The binder covers a stretch of strands and adjoining loops on a DUF3788 domain-containing protein from Eubacteriales, a surface where lysine and arginine side chains lie beside exposed aromatic rings. All structures and outcomes described here are computed, and none comes from a laboratory measurement.

Target sequence: MQDVLPTNQDIKEMLGTEKYNVWECICNLIESLYEMDILRKNTSWNNWKYEHKYRRGGKTLCTLYAKDNCFCLQLVFGKAERDKFENEQHTYSEEIQSIYNNSTTYHDGKWMSFEPDISQLEDIGRLLRIKRRPNKK

Starting binder sequence: MSKEEYIEAIEEIFSKFEKDEFTEADVYSTIALLNEALSVEEVREEVNFALESANEILELGSDLRDTDGQMLHMQLHQIKDKLEQILSQ

Predicted starting complex, target first:
Amino acid sequence: MQDVLPTNQDIKEMLGTEKYNVWECICNLIESLYEMDILRKNTSWNNWKYEHKYRRGGKTLCTLYAKDNCFCLQLVFGKAERDKFENEQHTYSEEIQSIYNNSTTYHDGKWMSFEPDISQLEDIGRLLRIKRRPNKK
Amino acid sequence: MSKEEYIEAIEEIFSKFEKDEFTEADVYSTIALLNEALSVEEVREEVNFALESANEILELGSDLRDTDGQMLHMQLHQIKDKLEQILSQ
Repeated sequence: MQDVLPTNQDIKEMLGTEKYNVWECICNLIESLYEMDILRKNTSWNNWKYEHKYRRGGKTLCTLYAKDNCFCLQLVFGKAERDKFENEQHTYSEEIQSIYNNSTTYHDGKWMSFEPDISQLEDIGRLLRIKRRPNKK
Repeated sequence: MSKEEYIEAIEEIFSKFEKDEFTEADVYSTIALLNEALSVEEVREEVNFALESANEILELGSDLRDTDGQMLHMQLHQIKDKLEQILSQ
């Protein structure tokens, strides 16, 4: 089955200009730090429309999901990542702390899924580094 | 299989995750279960999501203890929850 993936313009139209600018900033941040495969697919899981997953070596760094006027960044923290975050939790913005503390743990993975804001880019970079050390350069 | 039997099968899968005994062979068994569960119209969409995740795990060689395995586990949980909701009506 041929499944037509959205172009960047399609994603921009889906999200609107302001949210697309944030989406693009997050993608650029990840790609500047990590050399990853990008698995892209159309999906309706949890009412999303598009899945943009960063992964390498059998492991997923993070996933972006998009739908009309909305997107989220999803990170899954196992025990070791949770311990690292909690040791430095107080240094994150109160909003990031609240997102983490309200996130559900299924089995072993804590699912941080939230709509990012441009003011959070530094914190997001720190969250990514908890999940996986940068491997670019 | 009945809805109750699908719930029981999923709970056995959860037991293997909890004991850290869920292996690649179990992914194949899970795919077989999910293919059969496609006959249950009320959860067909959820079953398809789990099938996609399970097939990707095999195609891409995902670490079952990492995000992709956790996704499959959560999607199985969504199927079980929906079946339980239907049975409680």

The binder is a helical miniprotein of 89 residues that meets the target mainly through helix 3, helix 4 and the loop between them. Each round makes one or more swaps in the template, the best design so far, and is judged against it.

## Round 1: M71->G and Q78->R

Both positions are in binder helix 4, where M71 rests against target W45 and W111 and Q78 hydrogen-bonds to target W45 and N46. Together the swaps are predicted to reduce affinity sharply, and the starting design remains the template.

No reliable bound arrangement emerges. Glycine removes the side chain facing the tryptophans and tends to weaken helices, while arginine is longer than glutamine and charged. Either could be responsible.

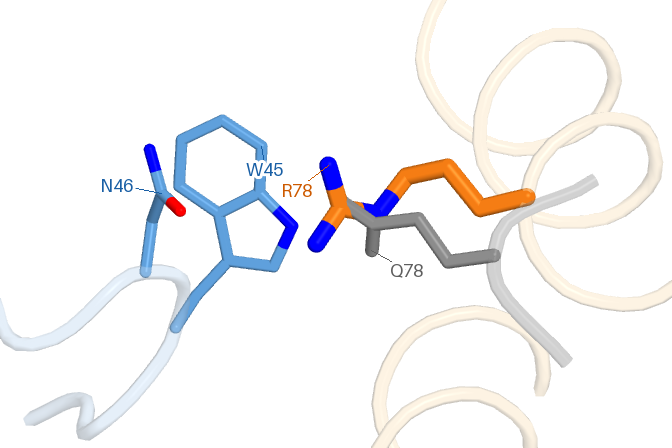
Q78->R beside target W45 and N46, with the old side chain gray, the new one orange and target residues blue. In every panel, a dashed line is a polar contact in that particular model; the discussion ignores those that don't recur across predictions.

## Round 2: E56->Y and Q75->L

Binder E56, in helix 3, forms a salt bridge with target K41, and Q75, in helix 4, grazes target W45. The variant is likely a poorer binder than the template and is set aside.

Y56 lies against target K41 and L75 against target W45. However, the salt bridge is gone, as are the hydrogen bonds from binder D68 to target T60 and from binder Q78 to target W45 and N46. The added nonpolar contact apparently cannot repay these losses.

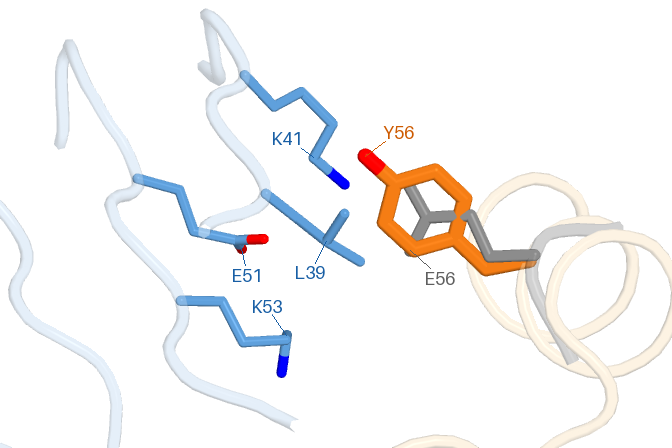
E56->Y with target L39, K41, E51 and K53.

## Round 3: Q75->H

Binder Q75, at the edge of target W45, now changes alone. The modeled complex suggests that histidine leaves binding about the same, so the template keeps glutamine.

H75 makes fuller contact with the tryptophan, but binder M71 loses its own contact with that ring and binder Q78 its hydrogen bond to target N46. Gain and loss may simply cancel.

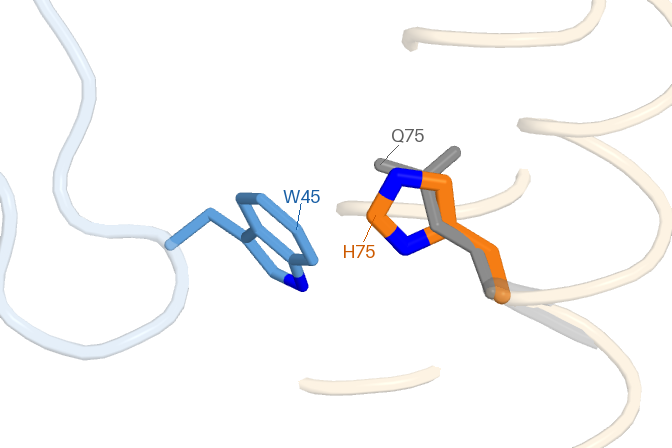
Q75->H beside target W45.

## Round 4: F17->L and H73->M

Binder F17 in helix 1 and H73 in helix 4 both lean on H107, in a target loop. The pair gives a better predicted binder, which becomes the template.

L17 still contacts target H107, M73 only brushes it, and binder F14 now reaches it too. Replacing rings with more flexible side chains may let the histidine settle more comfortably, though neither swap can take the credit alone.

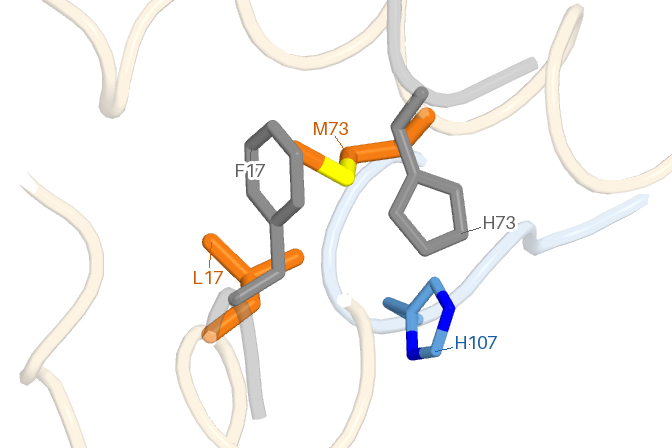
F17->L and H73->M around target H107.

## Round 5: E56->Q and L60->Q

In binder helix 3, E56 pairs with target K41, and L60 lies against target L39 and R55. With glutamine at both positions, affinity will probably decrease, and the template stands.

Q56 hardly reaches target K41 and K53. Q60 stays against target R55 and hydrogen-bonds to it but leaves L39, while binder D66 comes close to the like-charged target E81. As in round 2, a predicted decline accompanies removal of the acid at 56, though a second swap again clouds the cause.

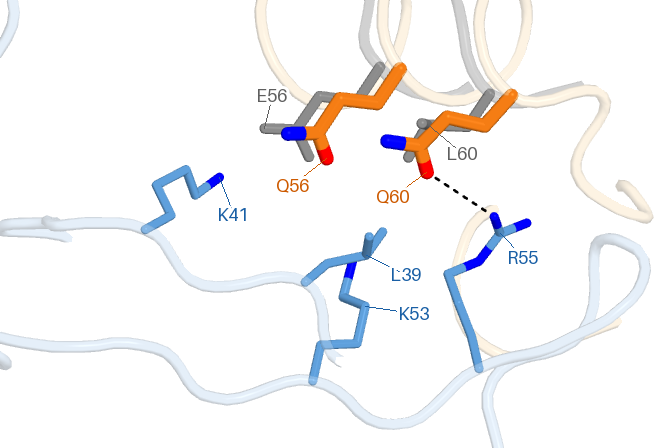
L60->Q and E56->Q with target L39, K41, K53 and R55.

## Round 6: L17->M and D68->P

Binder L17 touches target H107. Binder D68, early in helix 4, forms salt bridges with target K53 and R55 and a hydrogen bond with T60. These swaps are predicted to reduce affinity greatly and are dropped.

The model finds no dependable placement for the binder. Proline is the likelier culprit, since it removes a charge suited to this basic patch and restricts the backbone, whereas leucine to methionine is a mild change.

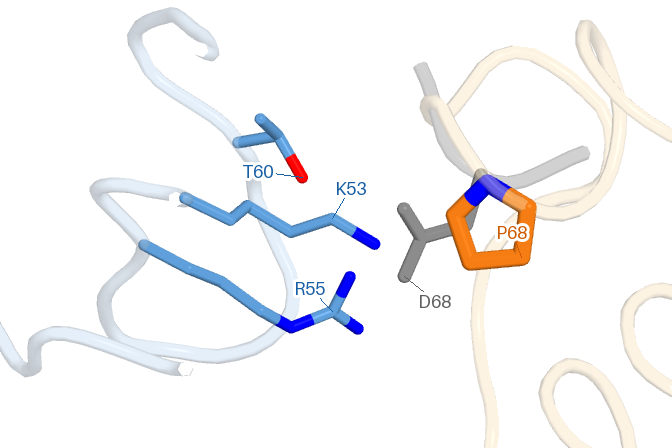
D68->P with target K53, R55 and T60.

## Round 7: F14->V and E18->L

In binder helix 1, F14 rests on target H107 and E18 just reaches it. The result is likely a poorer binder, so the template keeps both residues.

V14 and L18 each contact the histidine, but binder L17 no longer does. Valine is smaller than phenylalanine and less suited to a helix, which may unsettle this cluster. The share due to L18 is unknown.

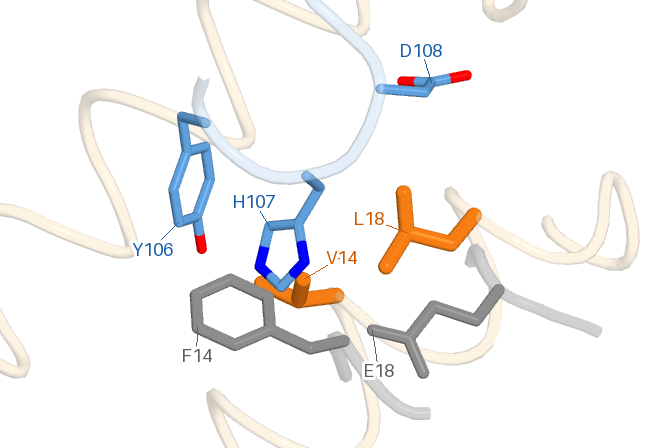
F14->V and E18->L with target Y106, H107 and D108.

## Round 8: N35->E and M71->F

Binder N35, in helix 2, has no lasting contact with the target, while M71 sits against target W45 and W111. The modeled complex suggests that these swaps loosen binding, and neither is kept.

E35 also stays clear of the target. F71 touches the same tryptophans, and binder T67 gains a hydrogen bond to the backbone of target T60. The contacts do not explain the decline, although a rigid ring may fit less well than a flexible chain.

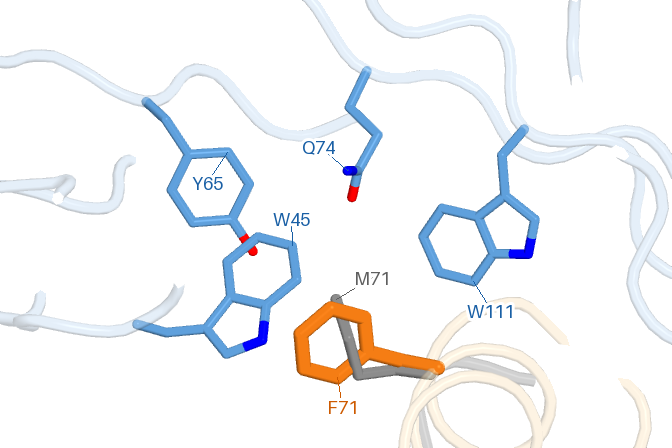
M71->F with target W45, Y65, Q74 and W111.

## Round 9: F49->Q and D66->N

Binder F49, in helix 3, covers target S44 and W45. D66, in the binder's connecting loop, touches target K59, hydrogen-bonds to the T60 backbone and forms a salt bridge with K131. The prediction is a much worse binder, and the template is unchanged.

Q49 hydrogen-bonds to target S44 and still meets W45, but N66 holds no stable contact. Binder L60 leaves target L39, and new contacts elsewhere, including a salt bridge from binder E56 to target K53, do not compensate. Losing the loop's charge is a plausible cause, as is losing the ring at 49.

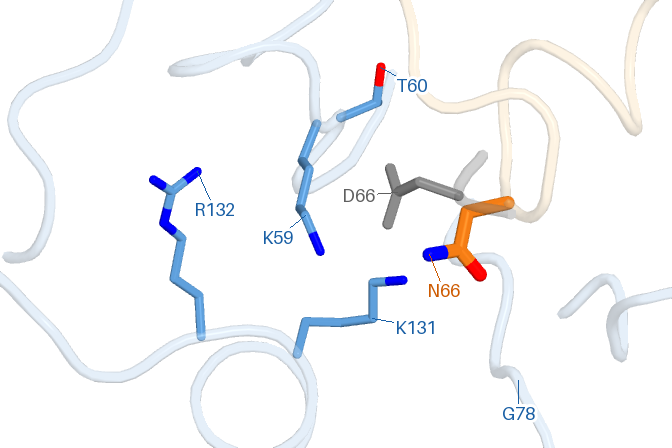
D66->N with target K59, T60, G78, K131 and R132.

## Round 10: M71->K

Binder M71, against target W45 and W111, is the only residue changed. With lysine here, affinity will probably increase, and this design becomes the template.

K71 keeps the tryptophan contacts and adds a salt bridge to target E51, while binder Q78 now also rests on target W45. Lysine's hydrocarbon stem seems to stand in for methionine while its charged tip reaches the acid. That benefit apparently outweighs the nearby positive charges of target K41 and K53.

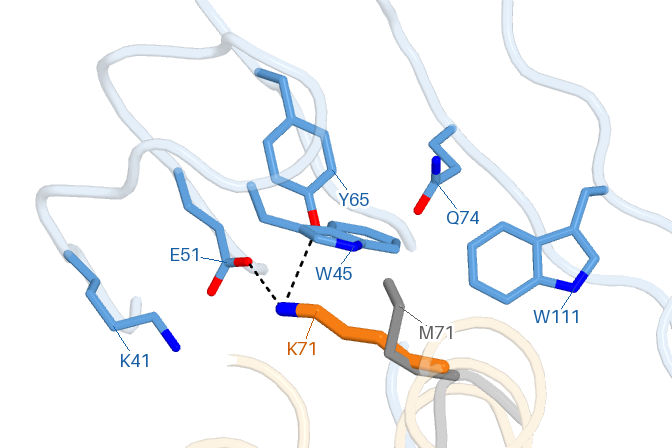
M71->K with target K41, W45, E51, Y65, Q74 and W111.

## Round 11: F14->N and R65->E

Binder F14 contacts target H107, and R65, in the connecting loop, has no consistent partner on the target. The pair is predicted to reduce affinity and is not carried forward.

N14 hydrogen-bonds to target Y106, and E65 remains unpartnered. Binder E18 meets target H107 and binder D63 pairs with target K59, but binder L17, Q70 and M74 lose contact with target H107, G109 and W45, respectively. A small polar residue at 14 may support this region poorly, though the charge reversal could also contribute.

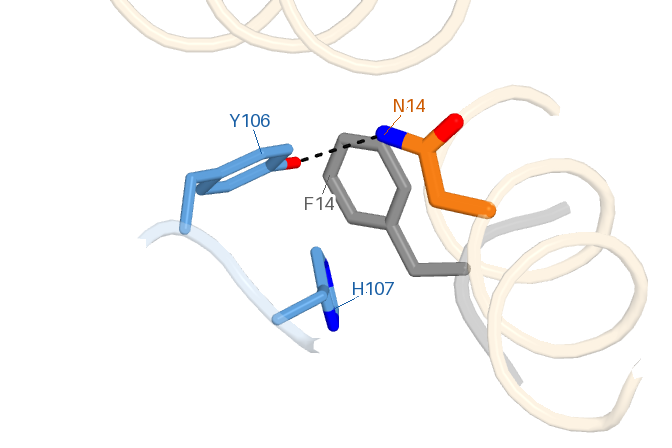
F14->N with target Y106 and H107.

## Round 12: E52->W

Binder E52, in helix 3, lies along target K41 and forms a salt bridge with it. Tryptophan here likely makes a far poorer binder, so glutamate stays.

W52 spreads over target K41, T43 and W45, and binder S53 gains a hydrogen bond to W45. Farther off, binder D63 loses its backbone hydrogen bond to target G58 and its contact with K59, and binder Q70 leaves target V76. The bulky ring appears to shift the binder as well as costing the salt bridge.

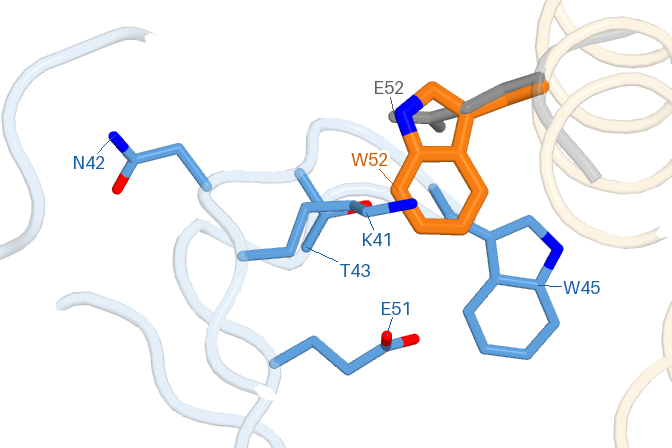
E52->W with target K41, N42, T43, W45 and E51, the old binder laid onto the new pose.

## Round 13: F14->I

Binder F14, against target H107, changes alone. The modeled complex suggests that isoleucine loosens binding, and the template keeps phenylalanine.

I14 scarcely touches the histidine, and binder L17 loses it as E18 moves in. Binder D63 gains a salt bridge with target K59, while binder Q78 no longer rests on target W45. Alongside the valine and asparagine variants, this suggests that position 14 needs the size or flat face of a ring.

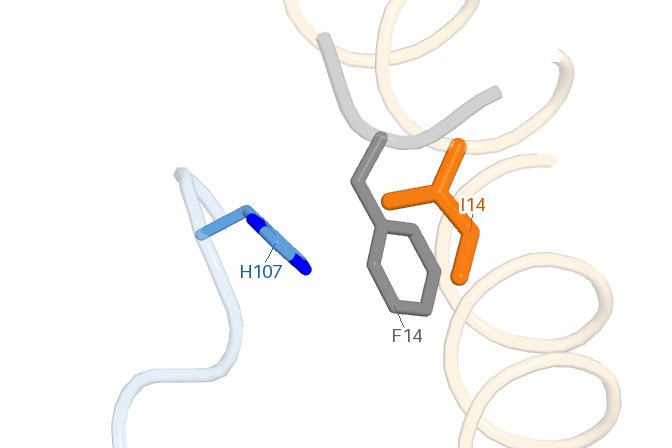
F14->I beside target H107.

## Round 14: K71->F and D81->N

In binder helix 4, K71 touches target W45 and W111 and pairs with E51, while D81 makes no regular target contact. The prediction is a much worse binder, which is discarded.

F71 retains the tryptophan contacts but cannot form the salt bridge, and N81 stays unengaged. Binder Q70 loses a hydrogen bond to the target G109 backbone, and binder Q75 and Q78 lose their packing and hydrogen bond, respectively, with target W45. Although N81 is not tested separately, rounds 8 and 10 support the inference that a ring serves 71 less well than lysine.

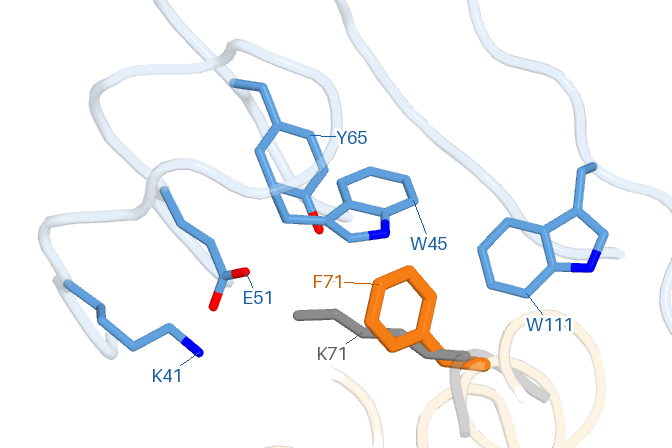
K71->F with target K41, W45, E51, Y65 and W111.

## Round 15: Q75->K

In the current template, binder Q75 rests on target W45. With lysine in its place, affinity will probably fall steeply, so the swap is dropped.

K75 stays on the tryptophan and hydrogen-bonds to target N46, and binder E45, F49 and E52 find new partners in that loop. Meanwhile, binder S62 and D63 lose their hydrogen bonds to target R55 and G58, and binder E52 no longer lies along target K41. The binder seems to tilt toward one target loop at the expense of its grip elsewhere.

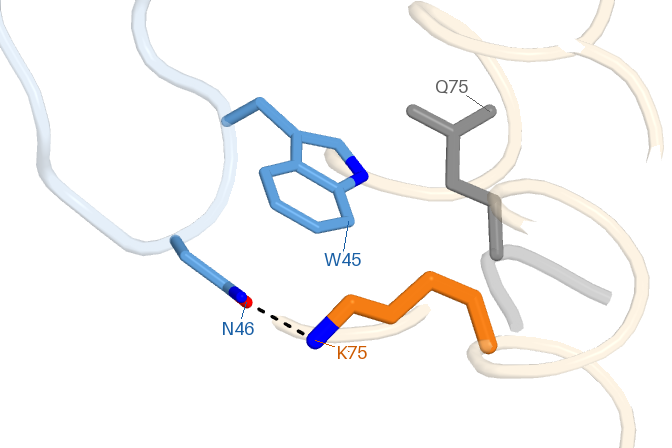
Q75->K with target W45 and N46.

## Round 16: L17->F and Q70->F

Binder L17 contacts target H107. Binder Q70, in helix 4, touches target V76, G109 and W111 and hydrogen-bonds to the G109 backbone. These swaps are predicted to enhance affinity, and both enter the template.

The restored F17 only skims target H107. F70 gives up the hydrogen bond and the W111 contact but lies across target V76, G78, D108 and G109, where the glycines plausibly leave room for a flat ring. Binder R65 and D63 gain salt bridges with target D108 and K59, respectively. The contacts point toward F70, but its effect is not isolated.

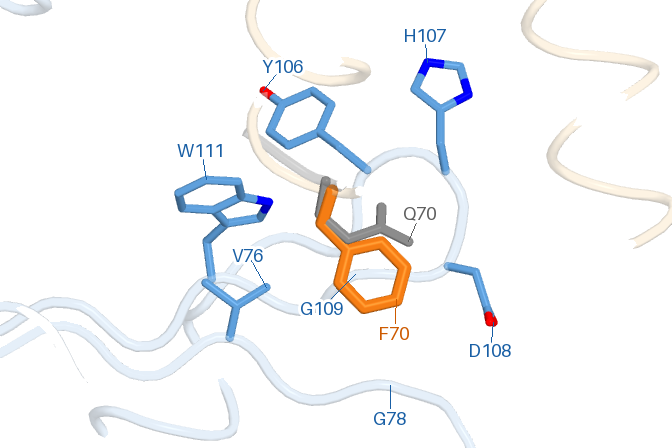
Q70->F with target V76, G78, Y106, H107, D108, G109 and W111.

## The resulting design

The round 16 design is the best overall, with a confidently modeled interface and far better predicted binding than the start. Its net changes are Q70->F, M71->K and H73->M.

Final binder sequence: MSKEEYIEAIEEIFSKFEKDEFTEADVYSTIALLNEALSVEEVREEVNFALESANEILELGSDLRDTDGFKLMMQLHQIKDKLEQILSQ

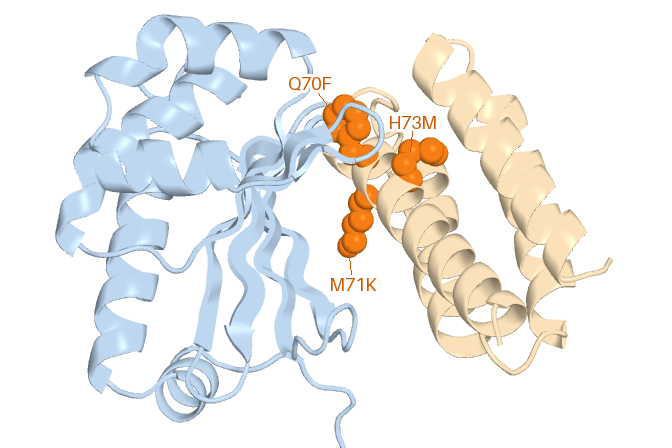
The whole final complex, with the target pale blue, the binder pale orange and side chains that differ from the start as orange spheres.

## What this target wants

The predictions favor acids facing the target's basic residues: binder E52 and E56 at K41, D68 at K53 and R55, and D66 at K131. Only E52 is changed alone, so the case for the others is less direct. They also favor retaining the hydrogen bonds from binder S62 and D63 to target R55 and G58.

On the aromatic side, the clearest predicted preferences are lysine at binder 71, spanning target W45 and W111 to reach E51, and phenylalanine at binder 14, against target H107. Binder F70 over the target's glycines and M73 beside H107 have support only from paired swaps. The best model also keeps nonpolar side chains at binder 49, 60 and 74, and glutamine at 78 for target W45 and N46. At binder 75, glutamine or histidine is tolerated.

The predictions argue against tryptophan at binder 52, lysine at 75 and smaller residues at 14 and, less directly, against proline at 68 and glycine or phenylalanine at 71. They favor checking the whole interface after each swap, because a new local contact often comes with losses elsewhere.